Researcher: This site on sarcosine oxidase subunit gamma from Rhodobacterales mixes acidic loops with leucine, alanine and proline. A binder has to cover nonpolar surface without stranding charged groups away from water.

The target sequence is: MDERDWTTATPVPGDEMSETGLRIRCLPAAGATLVSGDLAAAITALSPGAPILGFLEQAPGRPFALRVARDRALLCTDAPLGVEGWQDGFAASAADDLYVEIAVDGPRAPDLLSACTGTEGTSPSAAILLAGIGVLVSGAPDGFSLRVQAPEAAALWSYLGRLAQVI

The starting minibinder, 75 residues long, is: MKSREEKVEELLKIIRKIIPNLNKKRFTRVLNVISGKSKEPISLLQMKVVGYALDFFKENGSEDVKKLIDEILSQ

A model of the two together, with the target as the first chain:
Amino acid sequence: MDERDWTTATPVPGDEMSETGLRIRCLPAAGATLVSGDLAAAITALSPGAPILGFLEQAPGRPFALRVARDRALLCTDAPLGVEGWQDGFAASAADDLYVEIAVDGPRAPDLLSACTGTEGTSPSAAILLAGIGVLVSGAPDGFSLRVQAPEAAALWSYLGRLAQVI
Amino acid sequence: MKSREEKVEELLKIIRKIIPNLNKKRFTRVLNVISGKSKEPISLLQMKVVGYALDFFKENGSEDVKKLIDEILSQ
Repeated sequence: MDERDWTTATPVPGDEMSETGLRIRCLPAAGATLVSGDLAAAITALSPGAPILGFLEQAPGRPFALRVARDRALLCTDAPLGVEGWQDGFAASAADDLYVEIAVDGPRAPDLLSACTGTEGTSPSAAILLAGIGVLVSGAPDGFSLRVQAPEAAALWSYLGRLAQVI
Repeated sequence: MKSREEKVEELLKIIRKIIPNLNKKRFTRVLNVISGKSKEPISLLQMKVVGYALDFFKENGSEDVKKLIDEILSQ
């Protein structure tokens, strides 16, 4: 009999943690494509008009791209694009099922983010480290969303839960 | 007795306990590359996610799960 519980820390879509003024939710997967190279060409080809967002910036909706570096971004779409490999000026890799999105909302959401980062400000990159975990951060009407590679999701979820209890 | 396809389906249910969003088509493609059945290009992130899950259950899974992984990778 396998007595270990592999899933107790790993968030699944629909999971939620709540504290006064703060709600942390694991969201359903949507479309995601990693692009590297000429980001303007990638946007023109894959999602014309999609904004490229830096740290905590917000779009009205998908599509949008979260900048990781000068030449790398995560293109977020409503549905998978199914694009793989080298294109004209950029490489694309389907990542729809390889990230976990965690939404943080409520009046205390800014306090949670400040406690994680120690600062507030703008950056051309959406990527930051939270407790040593790489995440992409986008704005939302009542807070923000974090996108984390699936292997790090359990650690991030646990960290956020502990932090929410002490702020 | 079970086909490779049936074994992969069974393993995917287990893998989804730690990678809930993992797509069946992607999982199958990456497994085929790892086992030498395909030379399709696979991204580093795709390999990282599937490899993490396989390594996790090879270290922490029941003997039945470890055997299932070994059978799939040897076929």

How do they meet?

Modeller: Every structure and binding outcome here is computed rather than measured. The binder's third helix lays L45, V49 and Y52 across a patch that includes target L98 and P151. Binder N23, in the loop after the first helix, and R26, in the second helix, meet target D97. The first and third helices also touch target W6.

Researcher: Does V49Q in the binder do anything to binding?

Modeller: Yes, it is predicted to weaken it greatly. V49 rests against target L98 and P151, and the mutant has no reliable bound arrangement. Glutamine is probably too long or too polar for that spot. The starting sequence remains the working design.

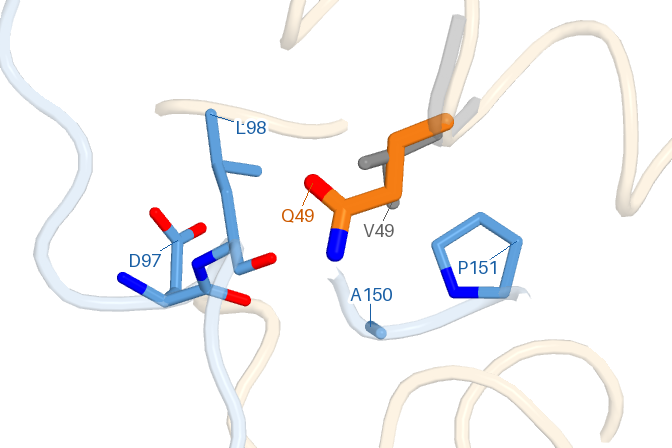
V49Q is overlaid on the earlier pose, with the old side chain gray, the new one orange, and target D97, L98, A150 and P151 blue. Throughout, dashed lines are the polar contacts of just the one model drawn; only those that persist from model to model count as bonds in the text.

Researcher: How should K17E rank against the working design?

Modeller: About level in predicted binding. This first-helix lysine touches target T7, while glutamate touches both T7 and W6. Elsewhere, binder N60 trades a backbone hydrogen bond to target R4 for contact with M1. The sign of the charge at position 17 seems to matter little, and K17 stays.

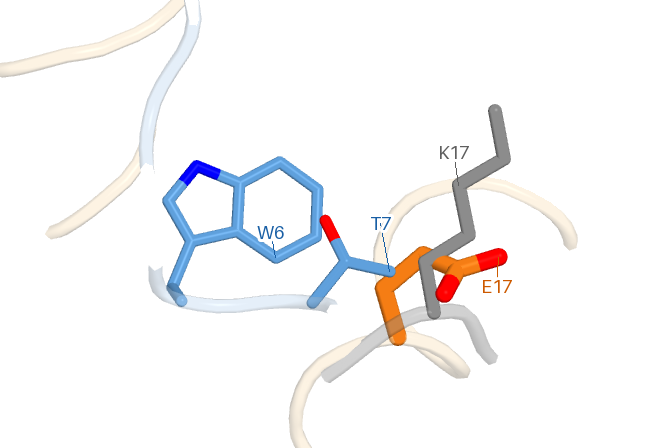
K17E is shown beside target W6 and T7.

Researcher: Which way does binding move with N23K, if at all?

Modeller: Upward, in the prediction. Lysine keeps asparagine's packing and backbone hydrogen bond with target D97 and adds a salt bridge to target D96. Binder K17 also gains a backbone hydrogen bond to target T10. A longer, positive side chain plausibly suits these neighbouring aspartates. N23K enters the working design.

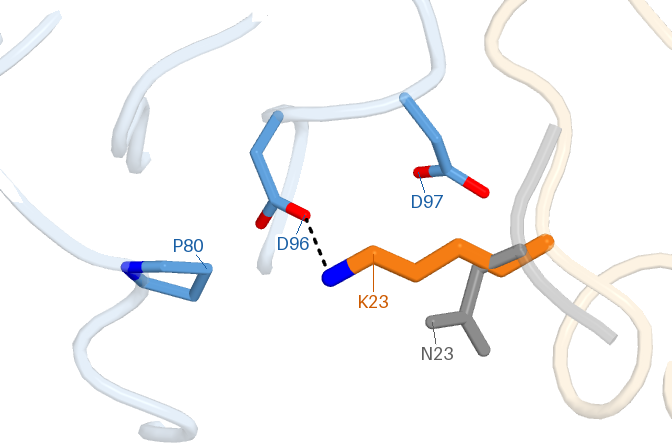
N23K is shown with target P80, D96 and D97.

Researcher: Is the L45Y mutant a better binder, a worse one, or equivalent?

Modeller: A far worse one, as modelled. L45 nestles among target L34, L98, Y99 and Q149, and with tyrosine the binder cannot be placed confidently. That space probably fits leucine too closely to accept a rigid ring with a hydroxyl. L45 stays.

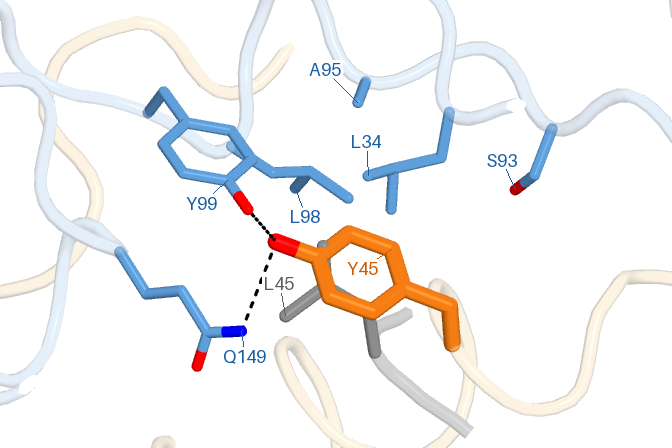
L45Y is shown among target L34, S93, A95, L98, Y99 and Q149.

Researcher: Is Y52S worth synthesizing for tighter binding?

Modeller: No, it is expected to bind worse. Serine still touches target P151, but presumably covers less of it than tyrosine, whose aromatic face suits a proline ring. Binder V49 gains contact with target Q149, while binder N21 loses its hydrogen bond to the backbone of target Y99. The working design is unchanged.

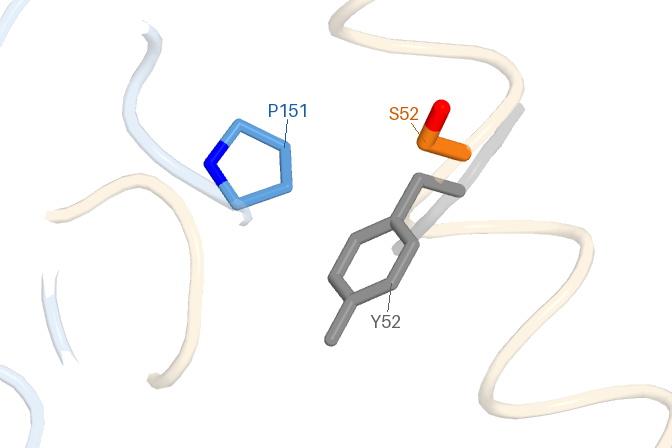
Y52S is shown beside target P151.

Researcher: Would Y52I give the target a stronger partner?

Modeller: No, the prediction is a much weaker one. Where tyrosine lies against target P151, isoleucine yields no dependable complex, so it is dropped. Hydrophobicity alone seems insufficient here, and a side chain that branches close to the backbone may fit poorly.

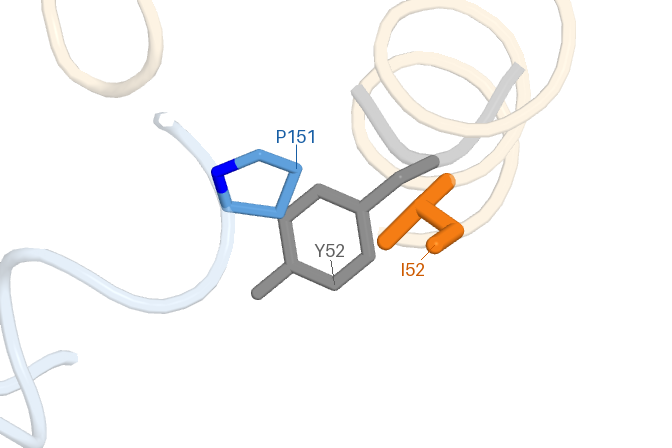
Y52I is overlaid on the earlier pose beside target P151.

Researcher: Do I18L, Y52S and I72V together affect binding?

Modeller: Yes, they sharply weaken predicted binding and are set aside. In the working design, I18 in the first helix grazes target T10 and A150, Y52 meets target P151, and I72 in the fourth helix has no lasting target contact. The mutant's placement is uncertain. Y52S is unfavourable alone, but this result cannot apportion the larger loss.

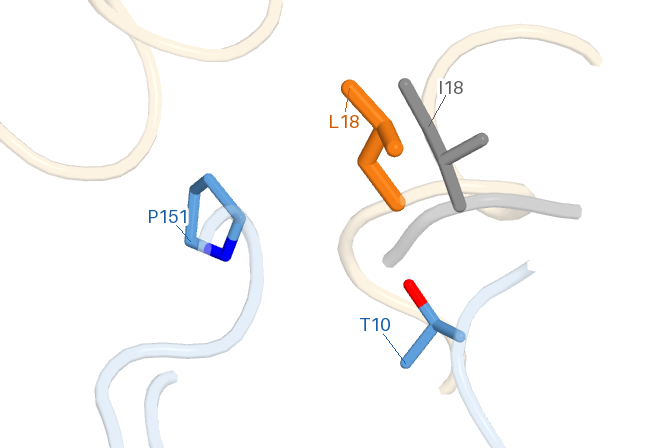
I18L is shown with target T10 and P151.

Researcher: Where does a mutant with P20V, K23Y and R29P rank?

Modeller: Far below the working design in computed binding. Binder P20 normally rests on target T10, K23 pairs with target D96, and R29 brushes target E84. No convincing complex emerges with the substitutions. Loosening the loop, removing the salt bridge and putting proline in the second helix could each contribute, and none is kept.

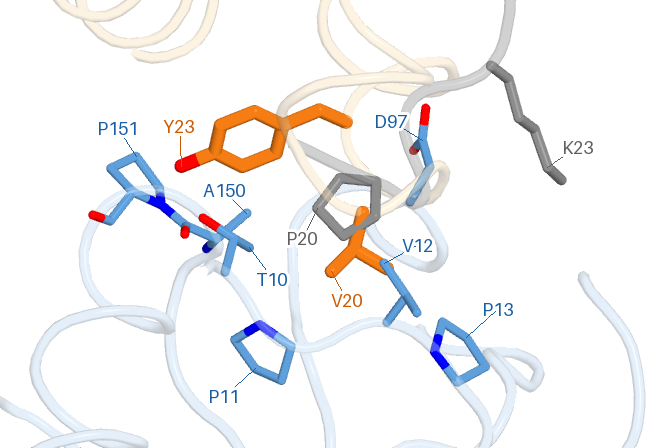
K23Y and P20V are overlaid on the earlier pose near target T10, P11, V12, P13, D97, A150 and P151.

Researcher: What direction does binding take with N60S?

Modeller: Steeply downward, according to the prediction. N60, in the third helix, touches the target in the starting design but has no steady contact in the working design. Even so, serine leaves the docking unresolved. The contacts do not explain this, and N60 stays.

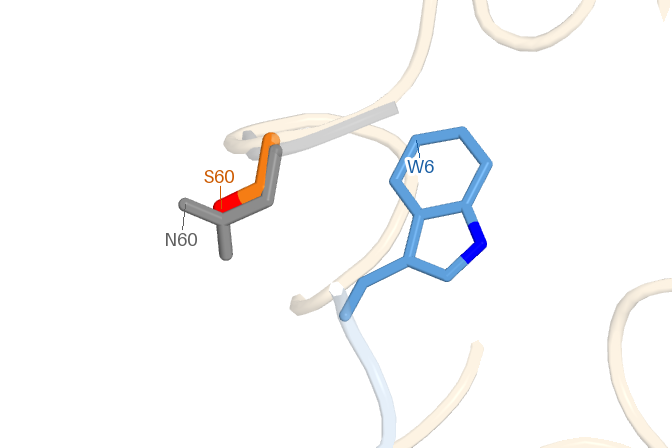
N60S is shown near target W6.

Researcher: How do you evaluate V49M: better, worse or equivalent?

Modeller: Much worse in modelled binding. Valine's fit against target L98 and P151 gives way to an uncertain placement. Methionine is nonpolar yet fares badly like glutamine, suggesting that length or shape limits this position. V49 stays.

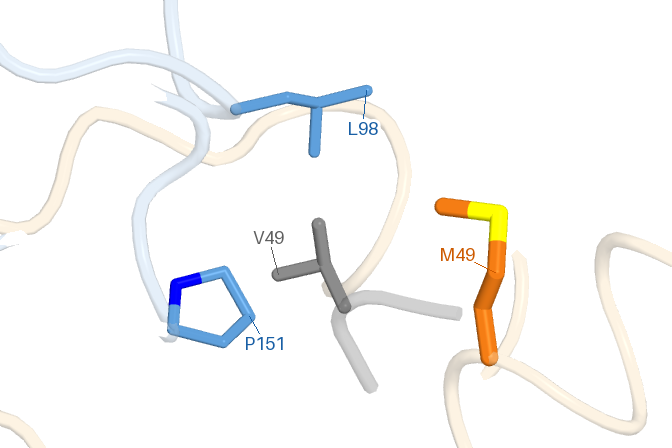
V49M is overlaid on the earlier pose with target L98 and P151.

Researcher: If I want tighter binding, should I make K23L?

Modeller: No, it is predicted to bind far worse. Leucine cannot form lysine's salt bridge to target D96, and there is no trustworthy pose to show whether the contacts with target D97 survive. A nonpolar side chain probably suits this acidic loop poorly. K23 stays.

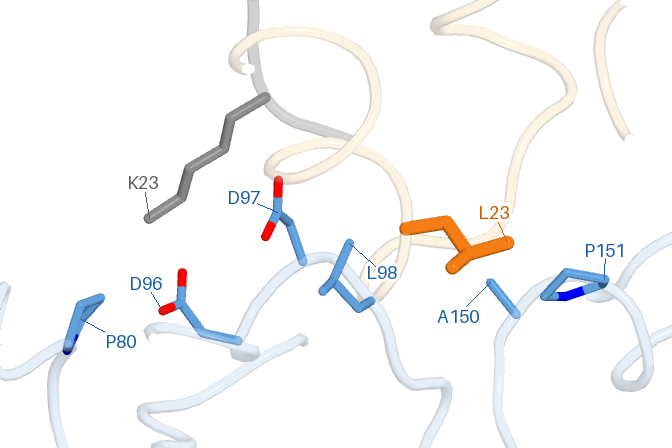
K23L is overlaid on the earlier pose with target P80, D96, D97, L98, A150 and P151.

Researcher: Could I18K be a stronger partner than the working design?

Modeller: No, it is computed to be far weaker and is left out. Isoleucine only skims target T10 and A150, and lysine skims those plus T8 and P151. A charge near nonpolar surface may be costly, though such light contacts hardly explain the size of the loss.

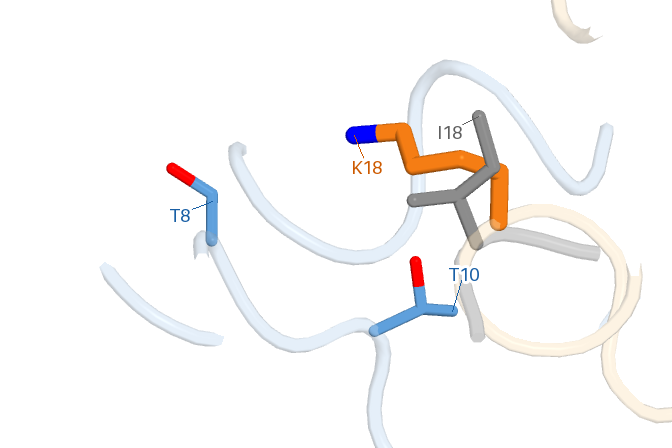
I18K is shown beside target T8 and T10.

Researcher: Does I72V alone do anything to binding?

Modeller: Yes, it strengthens predicted binding. Neither isoleucine nor valine at this fourth-helix position makes steady contact with the target, so the interface offers no explanation. The smaller side chain might adjust the binder's own packing. I72V joins N23K in the working design.

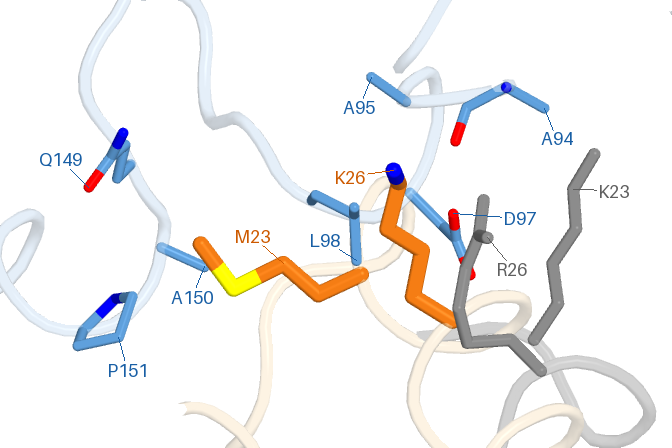
R26K and K23M are overlaid on the earlier pose near target A94, A95, D97, L98, Q149, A150 and P151.

Researcher: Stepping back to the mutant that precedes I72V, how does K23M with R26K and N60S rank against the design carrying only N23K?

Modeller: Far below it in predicted binding, with no reliable placement. K23 pairs with target D96, while R26 pairs with target D97 and lies against A94 and L98. Methionine removes a charge, and lysine lacks arginine's broad hydrogen-bonding group. However, N60S alone is very damaging, so the cost of the others is unknown. None is kept, and I72V is the next substitution carried forward.

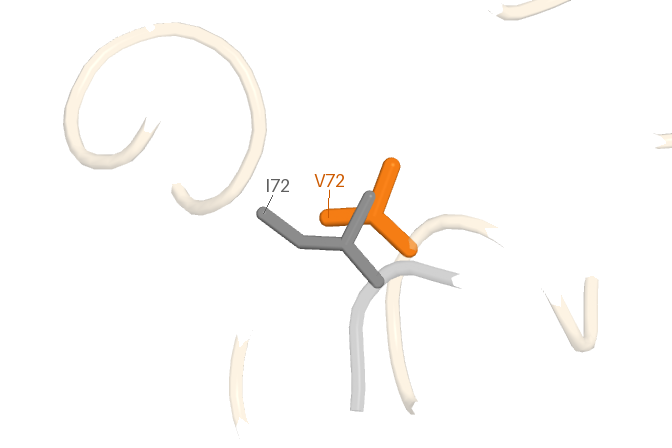
I72V is shown with no target residue close enough to be drawn.

Researcher: With N23K and I72V in place, which way do I18L, K25E and Y52S move binding?

Modeller: Upward, as predicted, and all are kept. Position 18 exchanges packing on target P151 for a backbone hydrogen bond to target T10. S52 only brushes P151, which binder I19 now contacts. Binder R26 gains contact with target L98, while N21 loses its contact with target A29 and its hydrogen bond to the Y99 backbone.

This mutant differs from the poorly rated I18L, Y52S and I72V combination only by K25E, so that substitution makes the difference in this background. Neither residue at position 25, in the second helix, steadily touches the target, so the effect may be indirect.

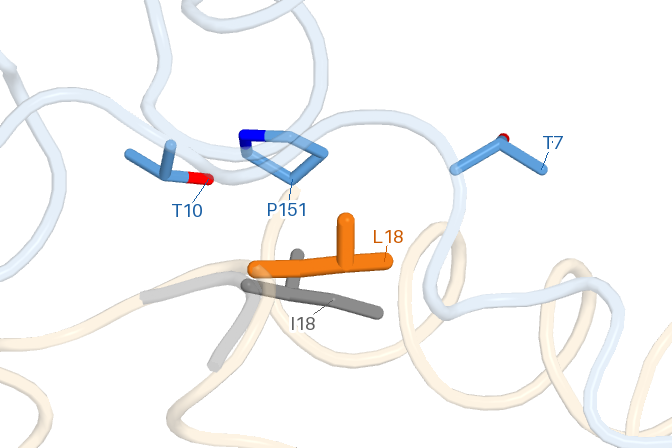
I18L is shown with target T7, T10 and P151.

Researcher: Which design is best overall?

Modeller: The one carrying I18L, N23K, K25E, Y52S and I72V. It is predicted to bind far better than the start, with a confidently modelled interface.

Its sequence is: MKSREEKVEELLKIIRKLIPNLKKERFTRVLNVISGKSKEPISLLQMKVVGSALDFFKENGSEDVKKLIDEVLSQ

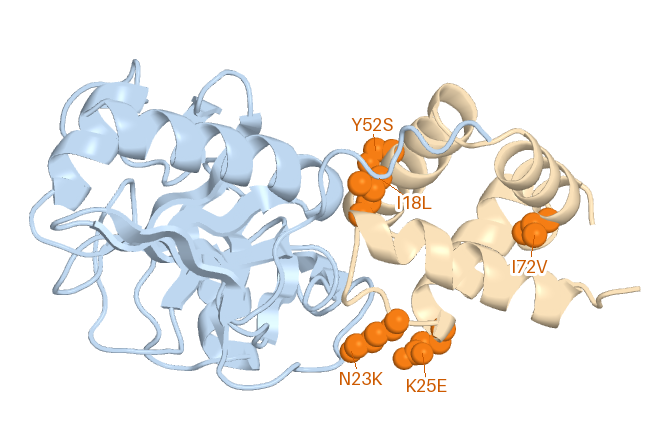
The final complex has the target pale blue, the binder pale orange, and side chains that differ from the start as orange spheres.

Researcher: What does this target want from a binder?

Modeller: The predictions favour positive side chains facing its acidic loops: binder K23 for target D96, and R26 for target E84 and D97. They favour compact aliphatic packing, with binder L45 against target L34 and L98, V49 against L98 and P151, and I19 against A150 and P151. Hydrogen bonds complete the interface, from binder S43, Q46 and K48 to target S93, E84 and Q149, and from the binder backbone at 17 and 18 to target T10.

They disfavour a large ring at binder position 45, longer side chains at 49, leucine at 23, lysine at 18, isoleucine at 52 and serine at 60. Serine at 52 succeeds only in combination, and positions without steady target contact, such as 25 and 72, can shift predicted binding, so each substitution needs judging in the sequence that will carry it.